# Reshaping a minibinder against an extradiol dioxygenase domain

Our starting design is a helical minibinder of 75 residues that lays its first and third helices against a surface made mostly of loops. That surface belongs to an extradiol ring-cleavage dioxygenase class III enzyme subunit B domain-containing protein from Pseudomonadota.

Target sequence: MGQIVSAAATSHTFGVTDDVETQAQRIFDGISEIGRAIRASRPDVLVIASSDHLNDFSLDFQIPLAVGIADQWTPLGDLGVPRTHFTGHREFASGLLNYCADNGFDLAGVENVRLDHGMAMPNAIINLDCEMPIVPIFINTVMTPAPSCARSYELGRCLNRYVRDVRPDGERVAVLGTGGLSHWICLPDSGRVNVEWDEEVMNAFVSGDSEKIIGLTRDVILRDGGNGGLEIASWAFMAGASASNTGRIIYYEEMRPWWTGMGGILMSGQTDGPN

Starting binder: MSDLLVVLYEKIMLGDINDEQKEEALEMFEKFVKLSEKQQIEVAREVIEVYRETLDSEETLEKIVKKVKEAEAKQ

All structures and outcomes here are computed predictions, unverified by experiment.

On binder helix 1, V7 rests against target L54 and V142, K11 hydrogen-bonds to target H53 and N55, and Y9, M13 and L14 gather around target W259. On helix 3, R45 forms a salt bridge with target D60. Just beyond, binder L55 lies against target L76, G77 and D78.

## 1. K11→T

Is K11→T worse at binding than the starting design? Yes, it is predicted to be worse.

The lysine reaches from helix 1 to hydrogen-bond with target N55 and the backbone of target H53. Threonine makes neither bond and only grazes target L79, while binder R52 also loses its contacts. Threonine can donate a hydrogen bond, but it is probably too short to do so here.

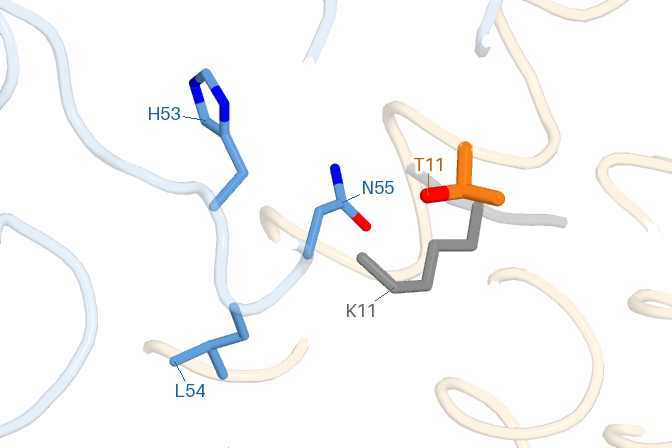
K11→T beside target H53, L54 and N55, with the old side chain gray, the new one orange and target residues blue. Dashes in these pictures mark polar contacts in a single prediction; the text goes by what most predictions agree on, which may be fewer bonds.

## 2. R52→K

What effect on binding should we expect from R52→K? None.

Both residues lean from helix 3 onto target N55. A backbone hydrogen bond to target R114 disappears, while binder M1 gains one to target T144. One long, positive side chain seems able to stand in for another. We keep the starting design.

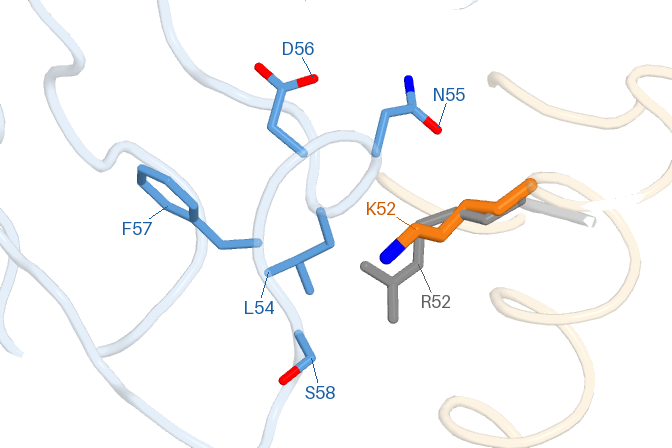
R52→K beside the target stretch from L54 to S58.

## 3. L55→Y

What does L55→Y do to target engagement? It is predicted to weaken it.

The binder's loop leucine touches target L76, G77 and D78, whereas tyrosine keeps only L76. Nearby, binder I48 and Y51 lose their packing against target L54 and D78, respectively. The larger ring may fit this spot poorly and disturb helix 3.

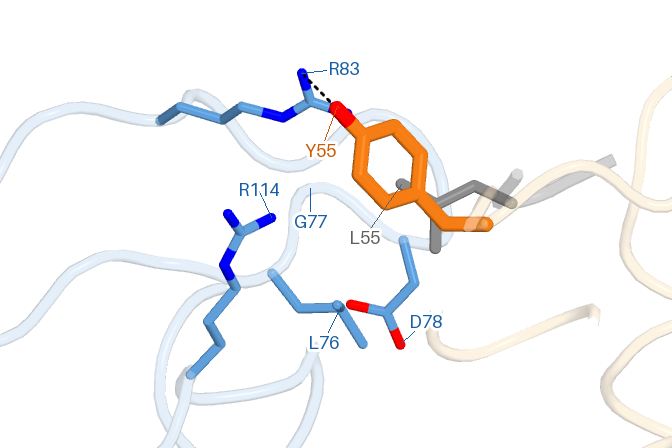
L55→Y with target L76, G77, D78, R83 and R114.

## 4. V6→L, V7→Q and I41→W

How do V6→L, V7→Q and I41→W together alter the interaction? The modelled interaction stays about as strong.

On helix 1, L6 trades target I185 for C186, and Q7 keeps valine's partners, target L54 and V142. On helix 3, W41 settles against target L59, which isoleucine only brushes, but binder R45 stops packing there. Gains and losses may cancel, and none of these changes is kept.

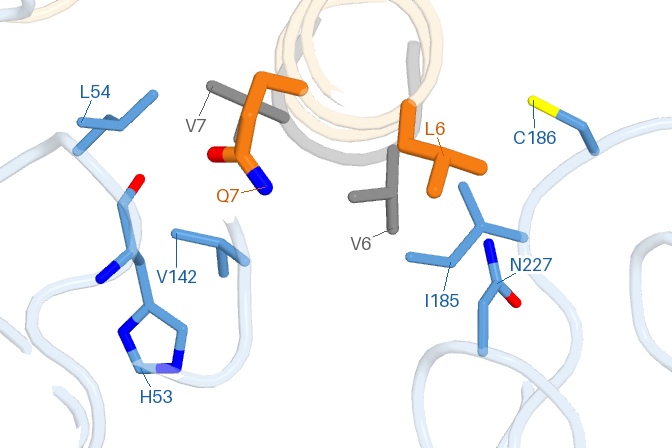
V7→Q and V6→L among target L54, V142, I185, C186 and N227.

## 5. Y9→L, E10→L and R52→S

If we can afford only candidates that improve binding, does Y9→L with E10→L and R52→S qualify? It doesn't; predicted binding goes down.

Binder L9 holds target I185 and W259 but gives up target L187 and the hydrogen bond to target S190. Binder L10 packs against target H53 and I185, which glutamate only skims, while K11 loses its bond to that histidine. Binder S52 hydrogen-bonds to target R114 but leaves target N55. We cannot assign the decline to any single change.

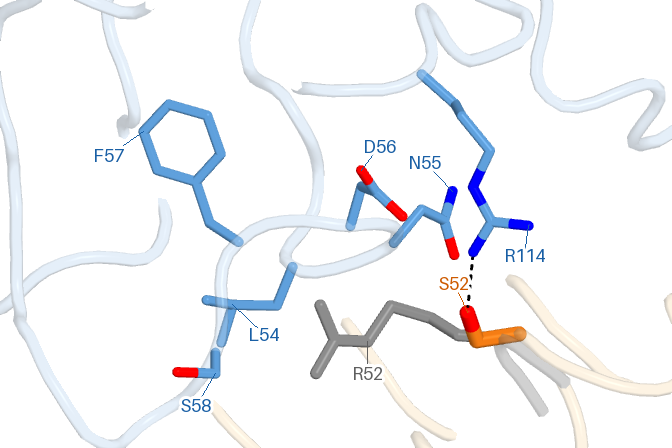
R52→S near target N55, D56, F57 and R114.

## 6. S2→F

Does S2→F bind worse than the running best, still our starting design? No, it is predicted to bind better.

Serine, in the binder's opening loop, has no lasting contact. Phenylalanine nestles among target L54, L59, Q62, V142 and M143, and binder M1 gains backbone hydrogen bonds to target Q62 and T144. Covering this largely hydrophobic patch plausibly outweighs the contacts lost by binder I48 and R52. This candidate becomes the running best.

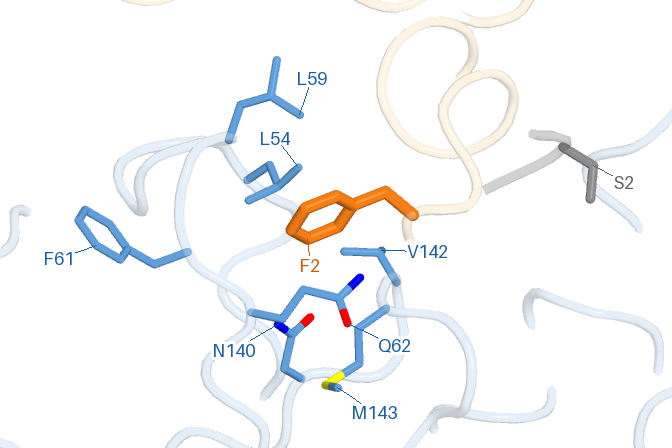
S2→F among target L54, L59, Q62, V142 and M143, with the old binder laid onto the new pose.

## 7. V7→E, K11→A and L55→F

Which word describes predicted binding after V7→E, K11→A and L55→F? Decline, and a large one.

Binder E7 brings a charge to where valine packs against target L54 and V142, and that packing fades. Alanine at binder position 11 loses all the lysine's hydrogen bonds. Binder F55 retains leucine's partners, so the visible damage lies mainly on helix 1, though that does not prove the ring harmless.

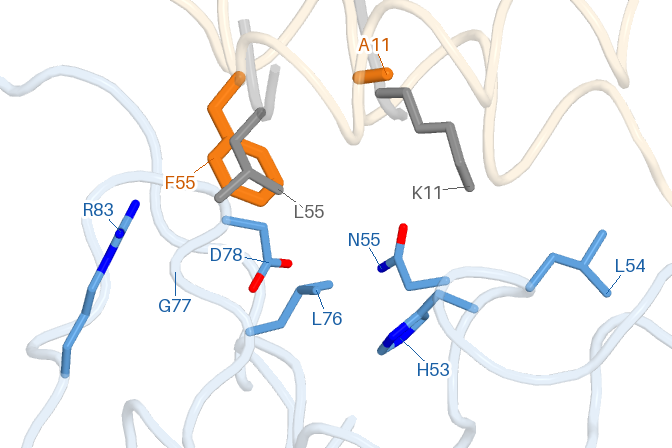
L55→F and K11→A with target H53 to N55 and L76 to D78.

## 8. Y9→G and I64→F

What should we expect for engagement from Y9→G with I64→F? Probably stronger engagement, according to the prediction.

The tyrosine packs against target I185, S190 and W259, while glycine scarcely reaches target I185 and C186. Binder position 64, on helix 4, has no stable contact before or after. Elsewhere, binder V6 gains target V142 and binder F29 gains target C186, but other contacts vanish, so the contacts do not readily explain the gain. Both changes join the running best.

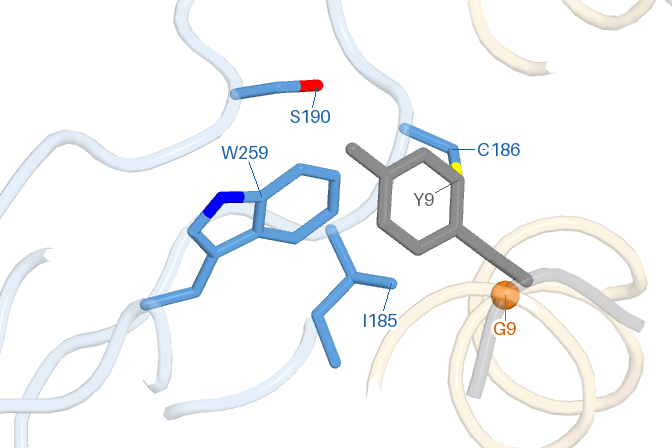
Y9→G beside target I185, C186, S190 and W259.

## 9. M13→I

How does M13→I alter the interaction? It leaves the predicted strength essentially unaltered.

Either side chain on helix 1 rests against target W259, and no other contact shifts. The broad tryptophan ring apparently accepts a flexible or a branched hydrophobic neighbour. Methionine stays.

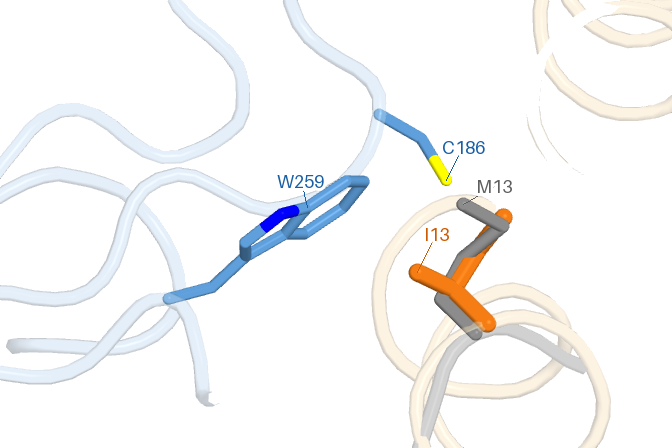
M13→I beside target C186 and W259.

## 10. D3→N, L5→Q and E10→D

On a budget reserved for better binding, do D3→N, L5→Q and E10→D qualify? Together they do; computed binding goes up.

Binder N3 keeps the backbone bond with target V142, though it drops the bond to target N227. Binder Q5 replaces leucine's packing against target C186 with a hydrogen bond to its backbone. The shorter D10 leaves target I185, bonds to target H183 and no longer sits close to negatively charged target E231. New hydrogen bonds and less repulsion could both help, and all three changes are carried forward.

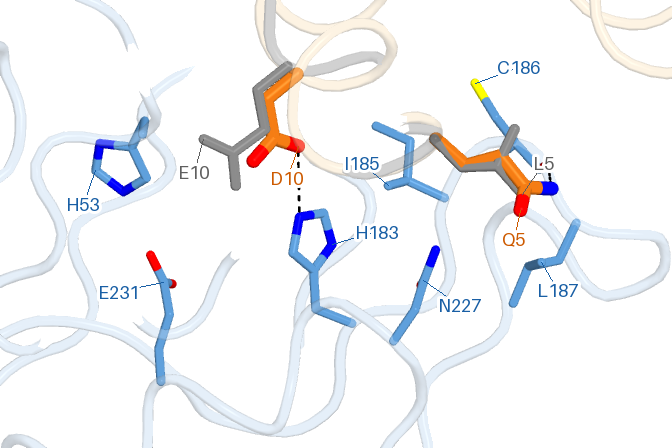
E10→D and L5→Q with target H183, I185, C186 and E231.

## 11. D10→E, K22→I and R52→I

Is the candidate with D10→E, K22→I and R52→I worse at binding than the running best? No, they are predicted to be comparable.

Binder E10 approaches target E231 again, but keeps the bond to target H183 and adds packing. On helix 2, I22 touches target W259 as lysine does. Binder I52 stays against target N55 while losing arginine's bonds to the target backbone from N55 to F57. Added packing may offset these costs. The running best stands.

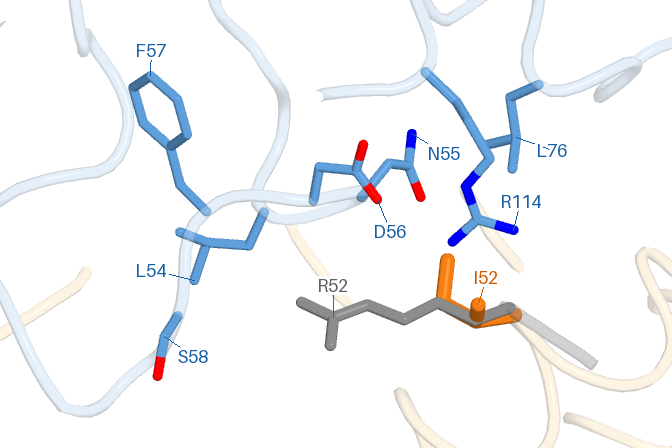
R52→I near target N55, D56, F57, L76 and R114.

## 12. F2→Y, N3→D and F29→R

How would you sum up the effect of F2→Y, N3→D and F29→R? A steep decline in predicted binding.

Binder Y2 hydrogen-bonds to the backbone of target L59 but loses target L54, Q62 and V142, suggesting that the hydroxyl shifts the ring. Binder D3 keeps its backbone bond with target V142, and R29 adds a bond to the backbone of target C186. Meanwhile, binder D10 lets go of target H183. Any of the three changes could contribute.

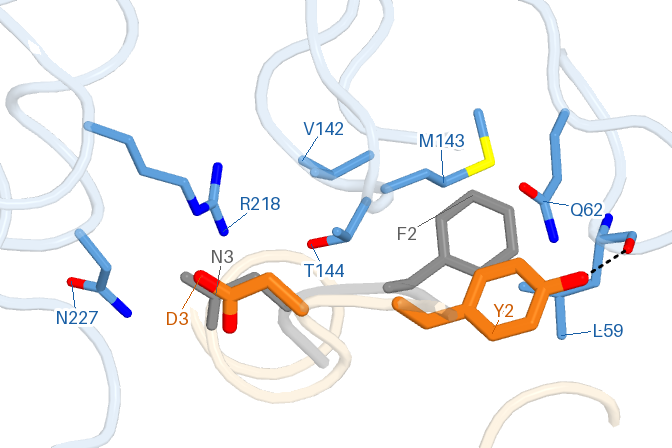
F2→Y and N3→D with target L59, Q62, V142, M143 and N227.

## 13. F2→M and L55→M

What happens to engagement with F2→M and L55→M? It is expected to weaken.

Binder M2 leaves the phenylalanine's whole patch and merely brushes target T144. Binder M55 keeps target L76 and D78 but loses G77. Methionine is hydrophobic too, so shape and rigidity probably matter at one or both positions.

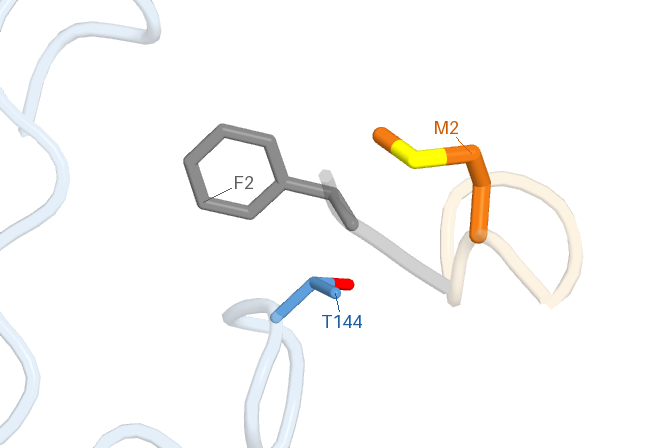
F2→M near target T144, with the old binder laid onto the new pose.

## 14. F2→L, M13→A and K22→F

How is the interaction altered by F2→L, M13→A and K22→F? In the prediction, it is greatly diminished.

Binder L2 keeps most of the ring's partners but misses target V142. Binder A13 still touches target W259, yet loses the backbone bond to it and the packing against target I185. Binder F22 meets target W259 just as lysine does. Smaller side chains at positions 2 and 13 may loosen the fit, as hydrogen bonds to target Q62 and H183 also disappear.

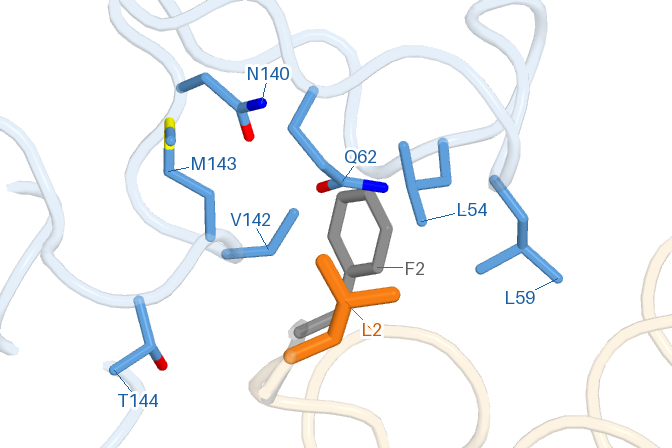
F2→L among target L54, L59, Q62, V142 and M143.

## 15. F29→E and L55→F

If only improved binding earns a place, does F29→E with L55→F qualify? It doesn't; predicted binding falls sharply.

On helix 2, E29 still touches target C186, and binder F55 keeps target L76, G77 and D78. The losses appear elsewhere: binder M1 drops its bonds to target Q62 and T144, and F2 leaves target L54. Binder R52 also comes near positively charged target R114. The binder may have shifted, but the local contacts do not say why.

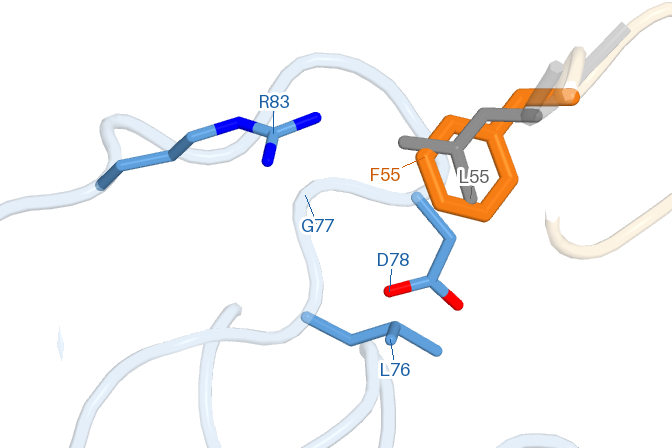
L55→F with target L76, G77, D78 and R83.

## What does this target want from a binder?

The overall best is candidate 10, which carries S2→F, D3→N, L5→Q, Y9→G, E10→D and I64→F. It is predicted to bind far better than the starting design, and its interface is modelled with confidence.

Final binder: MFNLQVVLGDKIMLGDINDEQKEEALEMFEKFVKLSEKQQIEVAREVIEVYRETLDSEETLEKFVKKVKEAEAKQ

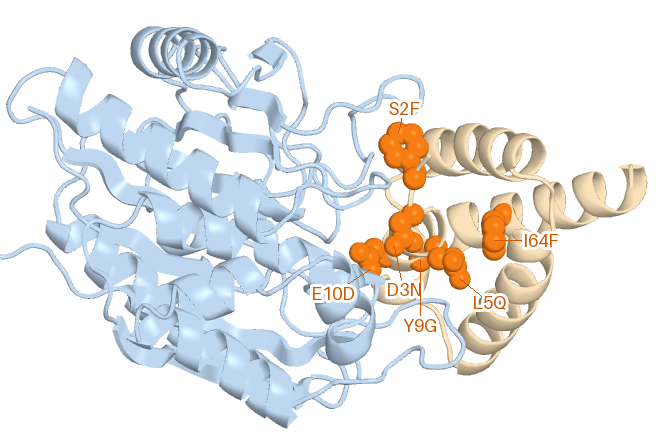
The final complex, with the target pale blue, the binder pale orange and side chains that differ from the start as orange spheres.

The predictions most clearly favor phenylalanine at binder position 2, against target L54, L59, V142 and M143. Single changes also support a long hydrogen-bond donor, lysine, at binder position 11 and a compact leucine at 55.

From grouped changes, and so less certainly, they favor asparagine at 3, glutamine at 5 for the backbone of target C186, aspartate at 10 for target H183, and glycine at 9 paired with phenylalanine at 64. There is some freedom too: binder position 13 accepts methionine or isoleucine against target W259, and 52 accepts arginine or lysine.

The predictions disfavor shortening binder K11 or putting tyrosine at 55. Every candidate that replaces binder F2, L55 or F29 fares worse, as does the one with a charge at 7, although most of these carry several changes at once.